Target, a YpoC-like domain-containing protein: MSERHFPLDTVFNQWYSEKDGIAKFFRDRNTQAARAPMKKHIANFFAVLFEINNLQLNNSDEVIEQVDKLKIKPINSKERLSFLIESPTHYHSFIQLSEMFEELEKQYRKLLAIEQNKTRITDQ

Starting binder, a 74-residue minibinder: EEEEEEEDEEEEEEEAREFRSSLIQLVVSNPDDAGDAGEMAREFRRLRRRFPNLSRFDRQFLRILLEILLSEEE

Folding the sequences together gives this model.
Amino acid sequence: MSERHFPLDTVFNQWYSEKDGIAKFFRDRNTQAARAPMKKHIANFFAVLFEINNLQLNNSDEVIEQVDKLKIKPINSKERLSFLIESPTHYHSFIQLSEMFEELEKQYRKLLAIEQNKTRITDQ
Amino acid sequence: EEEEEEEDEEEEEEEAREFRSSLIQLVVSNPDDAGDAGEMAREFRRLRRRFPNLSRFDRQFLRILLEILLSEEE
Repeated sequence: MSERHFPLDTVFNQWYSEKDGIAKFFRDRNTQAARAPMKKHIANFFAVLFEINNLQLNNSDEVIEQVDKLKIKPINSKERLSFLIESPTHYHSFIQLSEMFEELEKQYRKLLAIEQNKTRITDQ
Repeated sequence: EEEEEEEDEEEEEEEAREFRSSLIQLVVSNPDDAGDAGEMAREFRRLRRRFPNLSRFDRQFLRILLEILLSEEE
């Protein structure tokens, strides 16, 4: 079933289609214009990160503390996400978000390739 | 009694999967390029009302997303 994978592709595609416009806002020092799209894509990243990991954690831990337990995640995700949430309109936050999307997509695509190989072997 | 606890866990897991699936669909259903954080926050609040018995994890997760979107500077 590909329903879970299809919606996640949409999140990555939206980021890549919009990131150049966000970069222009920062180049023009228009951080006010960058605020809404940065908040949108930080929220989207956070949601897709947990969905990729299909995480079912015990209910006693805080969500941000459970980021370190994720198997598929960017490097230093807990600290980088905490910074994004705290300071969404800084240029450094845009750089981190861009790198985090690239890092997450690479791992996600590797996961999909492994799953597709297993499916083809089983079908054959 | 043990069977009741197992059934309750299965119901909670199924509700959590339904919530997360609905959340992802909401995230990916962007009506235009403008991206309206206020409208997303209203949809997340509507989703919270639809699932009143969310786990503590999922309630906190939704609260974090709302906090991101509803920042006053926006």

The site is a largely helical surface. Target I42, A43, F46, A47, F50, V63 and I85 form a hydrophobic patch, bordered by polar residues such as Q14, R35, K39 and N44. The starting binder covers the patch with F57, F61, I64, L65 and I68 of helix 3, while I24, V27 and V28 of helix 1 lie alongside. All structures and binding effects described here are computed predictions, not experimental findings.

## Candidate 1

Applied to the starting binder, V27I, F61L, E73R and E74L are predicted to be detrimental to binding. Binder F61 originally rests against target F46, A47, F50 and V63, and V27 against target N44. Leucine offers less surface than phenylalanine, and the tail changes replace two acidic residues near target R35, one with a like charge. The variant cannot be placed reliably, so the cause is unresolved. The starting binder remains the current lead.

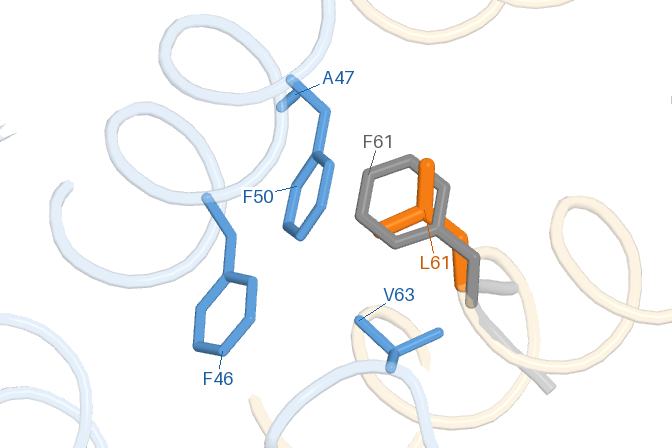
Binder F61L beside target F46, A47, F50 and V63, with the old side chain gray, the new one orange and target residues blue. Each close-up shows one of several predicted models, with close polar atoms joined by dashes; the description keeps to bonds found in a majority of the models.

## Candidate 2

The predicted effect of V27A, L65K and E73R is to reduce binding. No dependable arrangement emerges, but the earlier contacts suggest liabilities. L65K puts a charge where leucine meets target A43 and F46, V27A shortens the side chain touching target N44, and E73R may repel target R35. The changes are dropped.

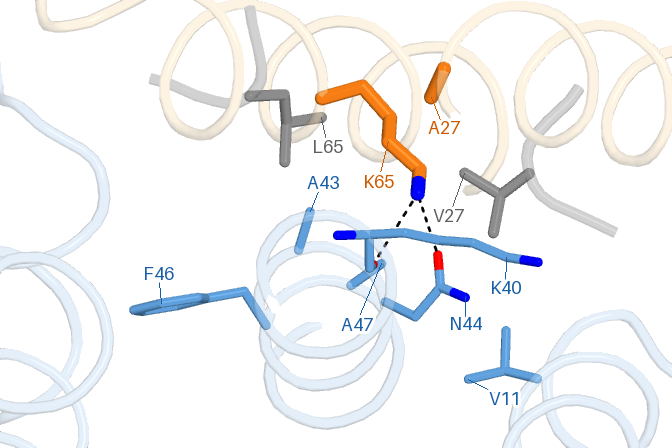
Binder L65K and V27A with target A43, N44, F46 and A47.

## Candidate 3

Carrying R20Q, D32S, A37L and E72D, the binder is predicted to bind better than the current lead. Two positions gain steady contacts: S32 hydrogen-bonds to target E18, and L37 reaches from helix 2 to target A36 and K39. These gains plausibly outweigh the lost hydrogen bond between R20 and the backbone of target L55. Binder Q20 and D72 only graze the surface. All four changes are carried forward.

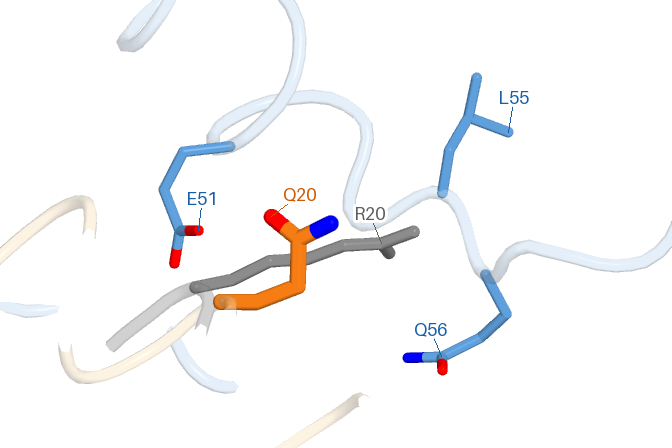
Binder R20Q near target E51, L55 and Q56.

## Candidate 4

For the variant with I24H, A34L, F61L and I64K, predicted affinity declines sharply. In the current lead, I64 lies against target F46 and V63, and I24 against target L8 and E51. Burying lysine in the first setting is probably costly, and histidine adds polarity to the second. Without a reliable placement, neither can be singled out. The lead is unchanged.

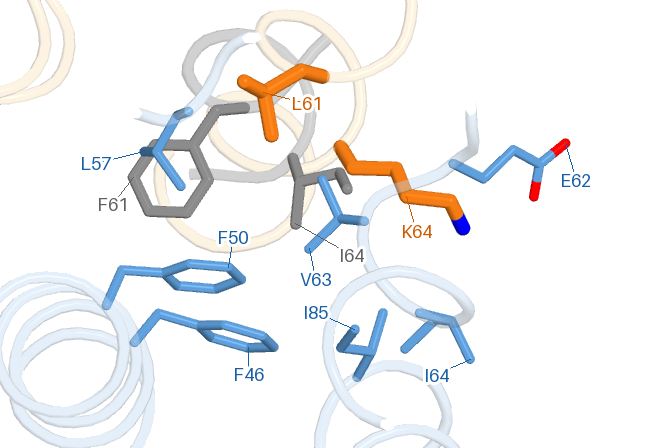
Binder F61L and I64K among target F46, F50, V63 and I85.

## Candidate 5

Applied to the current lead, I24M and I64L are predicted to benefit binding. The longer, flexible M24 exchanges target L8 for P7 and A47 while retaining E51. Binder L64 keeps the same partners, target F46 and V63, although Q60 loses its packing there on target E62 and V63 and its hydrogen bond to the latter. A better hydrophobic fit at either changed position may account for the gain. Both changes are kept.

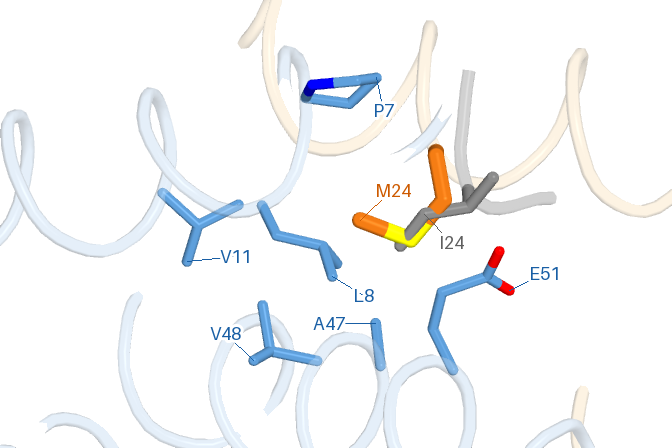
Binder I24M with target P7, L8, A47 and E51.

## Candidate 6

What A34E and Q60G do, in the prediction, is leave binding about as it was. E34 gives up faint contact with target A36 and P37, while G60, like the glutamine before it, only brushes target D61 and V63. Binder R56 gains contact with target N59 and D61. Neither replaced side chain appears to contribute much, and the changes are not adopted.

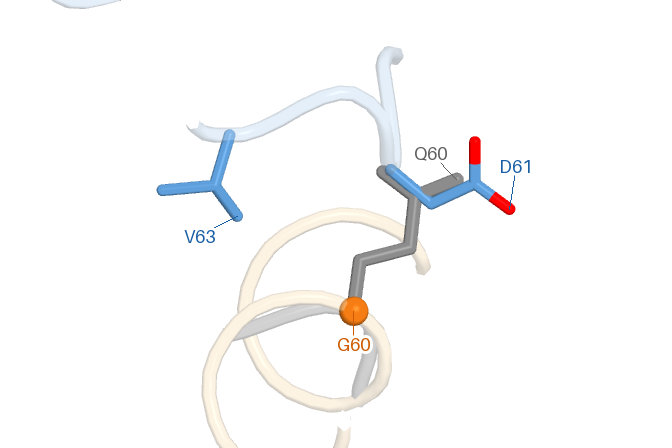
Binder Q60G beside target D61 and V63.

## Candidate 7

Carrying G35L, Q60D and F61Y, the binder is essentially unchanged in predicted binding relative to the current lead. L35 settles against target A36, P37 and K40, and Y61 hydrogen-bonds to the backbone of target F46 and A47 while retaining most of its packing. Binder D60 stays peripheral, and I68 loses target A43. The cost of burying a hydroxyl may offset the added contacts. The lead stands.

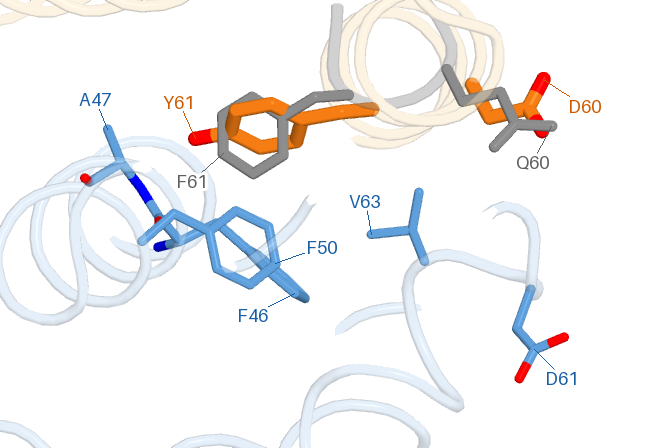
Binder F61Y and Q60D with target F46, A47, F50, D61 and V63.

## Candidate 8

For the Q20M, G35A, M40Q and L64S variant, computed affinity falls steeply. The small, polar S64 still meets target F46 but no longer V63, which probably leaves the hydrophobic patch poorly covered. Position 40 also loses target K40, position 20 loosens from target L55, and binder M24 and L37 lose target P7 and K39, respectively. The damage may be shared, and nothing is retained.

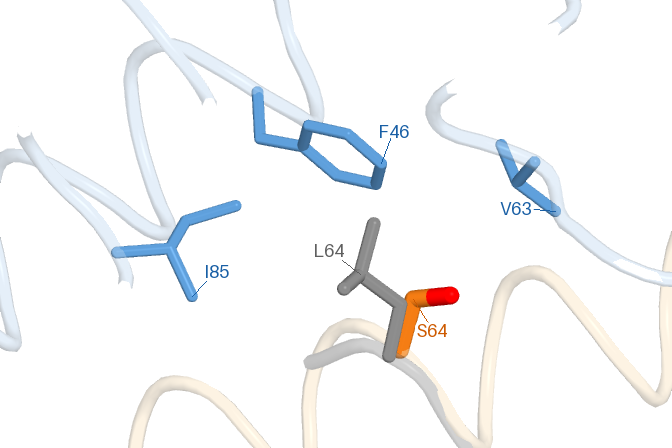
Binder L64S beside target F46, V63 and I85.

## Candidate 9

Applied together, Q20D, L37F, R56H and L69D are predicted to be strongly detrimental to binding. The aspartates replace Q20, which rests on target L55, and L69, which skirts target K39, K40 and A43. L37F adds bulk against target A36 and K39, whereas R56 has little contact to lose. Poorly solvated charges or crowding could be responsible, but the complex is too uncertain to tell. The current lead stays.

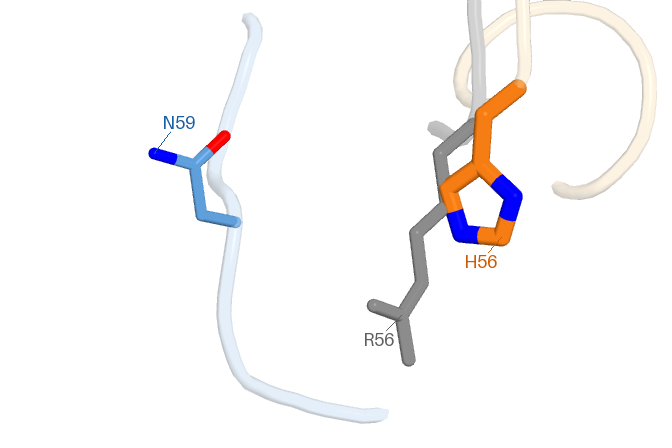
Binder R56H near target N59, with the variant overlaid on the earlier design's pose.

## Candidate 10

The expected effect of N30Q, L64Q, I68K and L69I is to reduce binding greatly. In the current lead, I68 nestles among target K39, I42, A43, F46 and I85, one helical turn from binder L64. An amide and a charge seem ill suited to this mostly nonpolar surface, particularly with target K39 nearby. No trustworthy bound structure is available to check that reading, and the candidate is set aside.

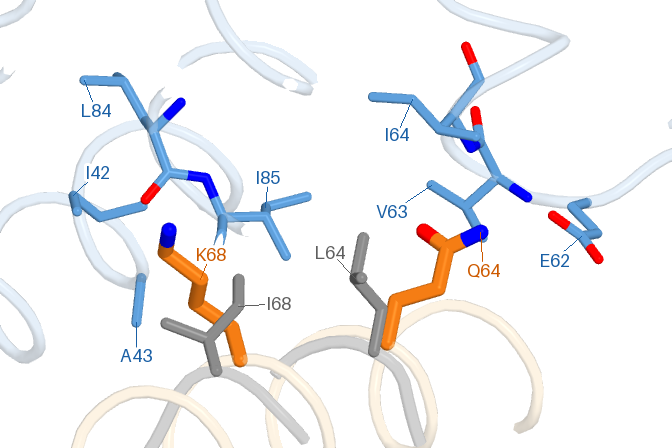
Binder I68K and L64Q overlaid on the earlier design's pose, near target I42, A43, V63 and I85.

## Candidate 11

Carrying L37I and F61V, the binder is impaired in modelled binding relative to the current lead. The short V61 retains target F50 and V63 but does not reach F46 or A47. Binder I37 keeps target A36 and trades K39 for K40. Both new residues are β-branched, which helices generally accommodate less well, so shape may matter alongside size. Neither is kept.

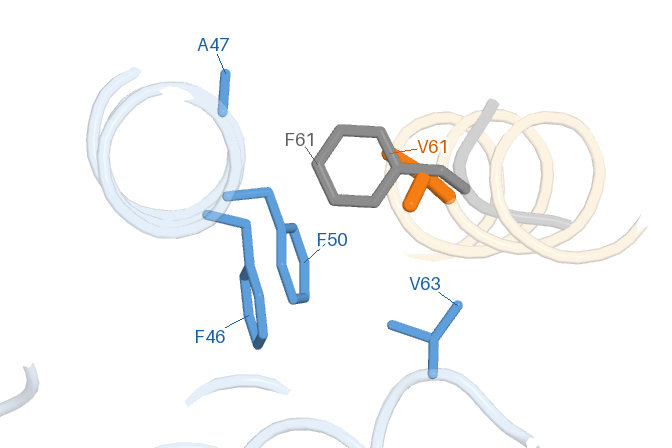
Binder F61V with target F46, A47, F50 and V63.

## Candidate 12

For the M24N, L64F, I68Y and L69W variant, predicted affinity drops markedly. Three large rings replace aliphatic residues facing the region around target K39, I42 and F46, and may overfill it. M24N also substitutes a short amide for the side chain contacting target P7, A47 and E51. These explanations are tentative because the variant finds no convincing position on the target. The current lead is retained.

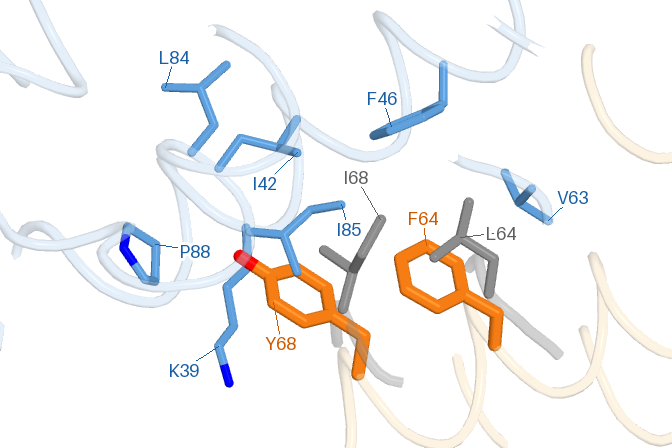
Binder I68Y and L64F among target K39, I42, F46, V63 and I85.

## Candidate 13

Applied to the current lead, M24F, L64V, S71E and E73Q are expected to harm binding severely. F24 broadens its contacts to include target L8, V11 and V48, but V64 loses target V63. In the binder's tail, E71 loses the backbone hydrogen bond to target K39, and Q73 leaves target P88. Binder I68 also parts from target K39. The wider reach of F24 apparently fails to compensate, and the changes are discarded.

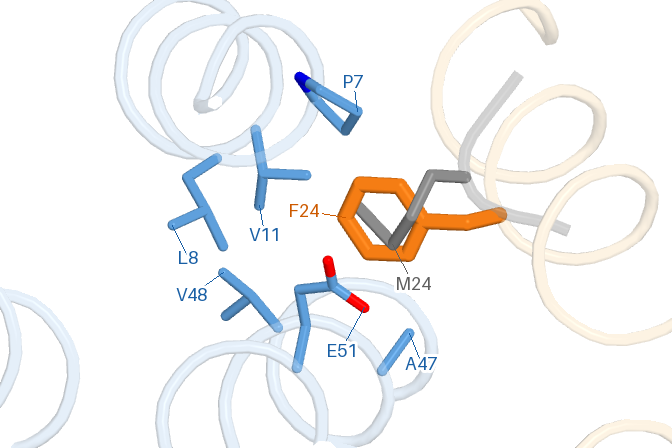
Binder M24F with target P7, L8, V11, A47, V48 and E51.

## Candidate 14

What V27Q and V28I do is greatly weaken predicted binding. The contacts do not readily explain this: Q27 adds hydrogen bonds to target N44 and the A43 backbone, and I28 preserves contact with target P7, T10 and Q14, though binder I68 loses target A43. Desolvating the amide or accommodating extra bulk might cost more than the new bonds return. The current lead is unchanged.

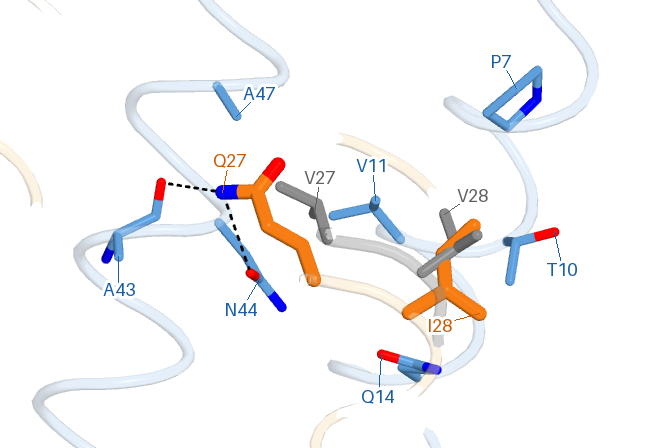
Binder V28I and V27Q beside target P7, T10, Q14, A43 and N44.

## Candidate 15

Carrying N30F, R56K, Q60G and L65I, the binder improves on the current lead in predicted binding. F30, K56 and G60 make only glancing contacts, and I65 stays on target A43. The gains appear elsewhere: binder R63 forms a salt bridge with target D61, and the backbone of S71 hydrogen-bonds to target R35. The benefit may therefore be indirect and cannot be assigned to one change. All four are carried forward.

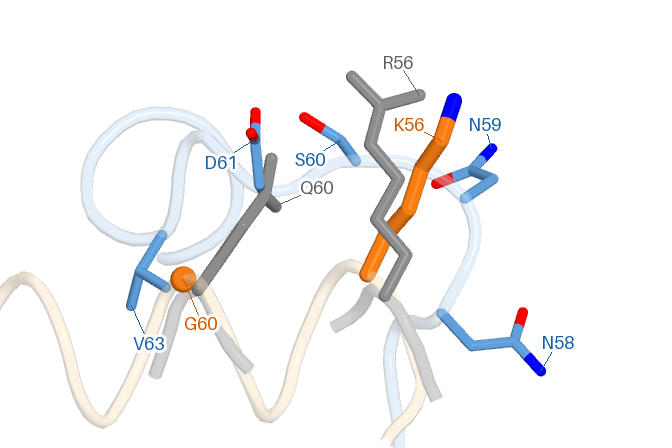
Binder R56K and Q60G near target N59, S60, D61 and V63.

## Candidate 16

For the V27L, A34F, M40E and K56Y variant, modelled affinity declines steeply. The binder shifts, with L27 loosening from target N44 and E40 losing target K40 despite their opposite charges. Binder Y56 meets target S60, but the salt bridge to target D61 and the hydrogen bond from binder P31 to target K40 disappear. Methionine at 40 may suit the lysine's aliphatic stem better than a polar residue does. The lead stays as it is.

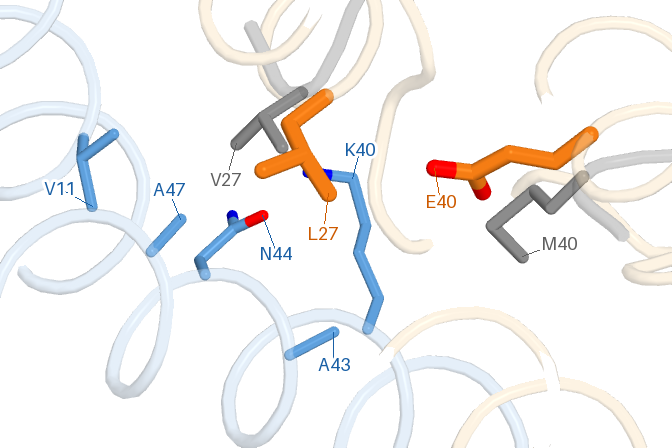
Binder V27L and M40E with target K40, A43, N44 and A47.

## Candidate 17

Applied to the current lead, V27M, F61L and E73G are predicted to be beneficial for binding. M27 extends beyond target N44 to A43 and A47, while binder M24 and V28 gain target V48 and V11, respectively. The backbone of G73 hydrogen-bonds to target R35. Binder L61 keeps target F50 and V63 but loses F46 and A47, so it may simply be tolerated alongside better helix 1 packing. Its presence in candidates 1 and 4 shows how hard it is to judge one change within a group. All three are adopted.

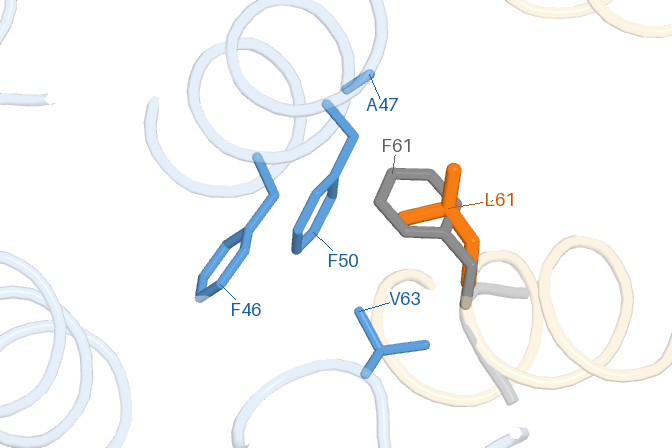
Binder F61L against target F46, A47, F50 and V63.

## Candidate 18

The computed effect of V28N, K56A, F57Q and D72E is a large reduction in binding. Binder F57 spans target F50, L55, N58, V63 and Q66, whereas Q57 retains only F50. Likewise, N28 keeps target T10 but loses F6, V11 and the hydrogen bond to Q14. Replacing these hydrophobic residues with amides probably outweighs the new contacts of A56 with target N59 and D61. None of the changes is kept.

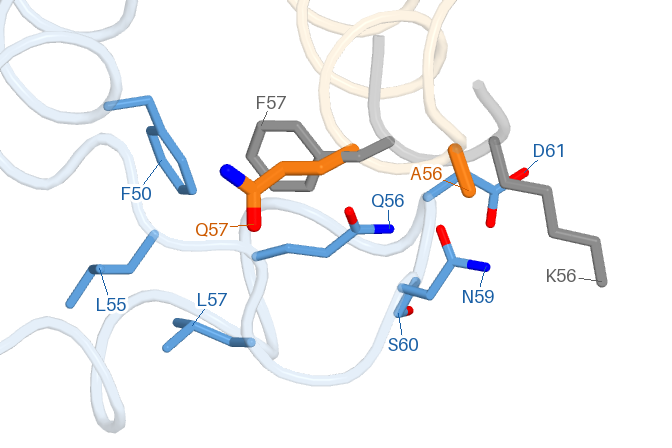
Binder F57Q and K56A with target F50, L55, N59, S60 and D61.

## Candidate 19

Carrying A16S, A34E and D58E, the binder is predicted to bind less well than the current lead. All three positions have at most marginal contact before and after, so they offer no direct explanation. Elsewhere, binder L61 loses target F50 and F57 loses target N58, perhaps outweighing polar gains such as a salt bridge from D72 to target R35. The lead is retained.

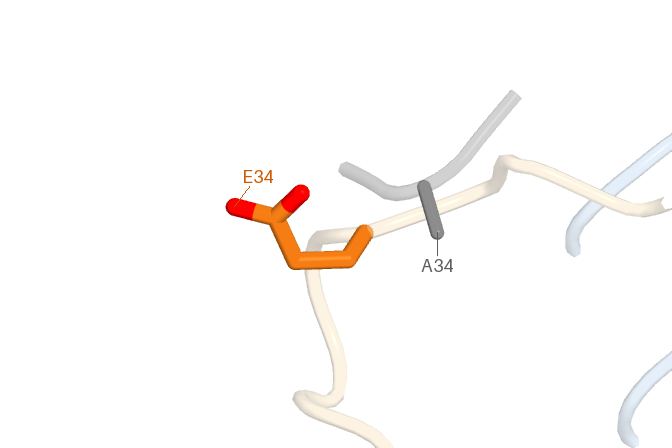
Binder A34E, with no target residue near enough to be drawn.

## Final design and the preferences of the site

The best design is candidate 17, which also inherits the changes of candidates 3, 5 and 15 and is predicted to bind far better than the starting binder, with a confidently modelled interface.

Final binder: EEEEEEEDEEEEEEEAREFQSSLMQLMVSFPSDAGDLGEMAREFRRLRRRFPNLSKFDRGLLRLILEILLSDGE

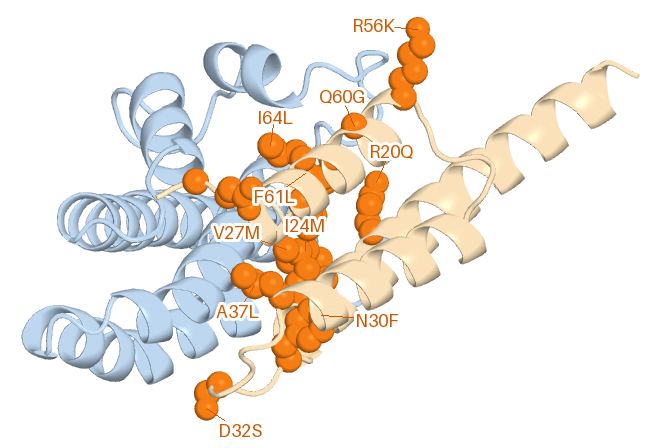
The final complex, with the target pale blue, the binder pale orange and side chains that differ from the start as orange spheres.

The predictions favor a hydrophobic face on binder helix 3. This comprises an aromatic F57 against target F50 and V63, a leucine-sized residue at 64 against target F46 and V63, and isoleucine at 68 against target I42, F46 and I85, with leucine or isoleucine at 65 covering target A43. Position 61 accommodates phenylalanine and, in suitable combinations, tyrosine or leucine.

On binder helix 1, the favored designs have flexible methionines at 24 and 27 around target A47, and valine at 28 beside target F6, T10 and V11. Binder L37 extends the packing to target A36 and K39. Polar contacts sit at the rim, where binder R63 pairs with target D61 and the backbone of the binder's tail engages target R35 and K39.

The predictions disfavor combinations that put polar or charged residues at binder positions 24, 27, 28, 57, 64, 65 or 68, shorten 61 or 64 to valine, or crowd 64, 68 and 69 with aromatic rings. Because every candidate combines changes, these preferences are inferred from groups, but across them hydrophobic fit appears to matter more than added hydrogen bonds.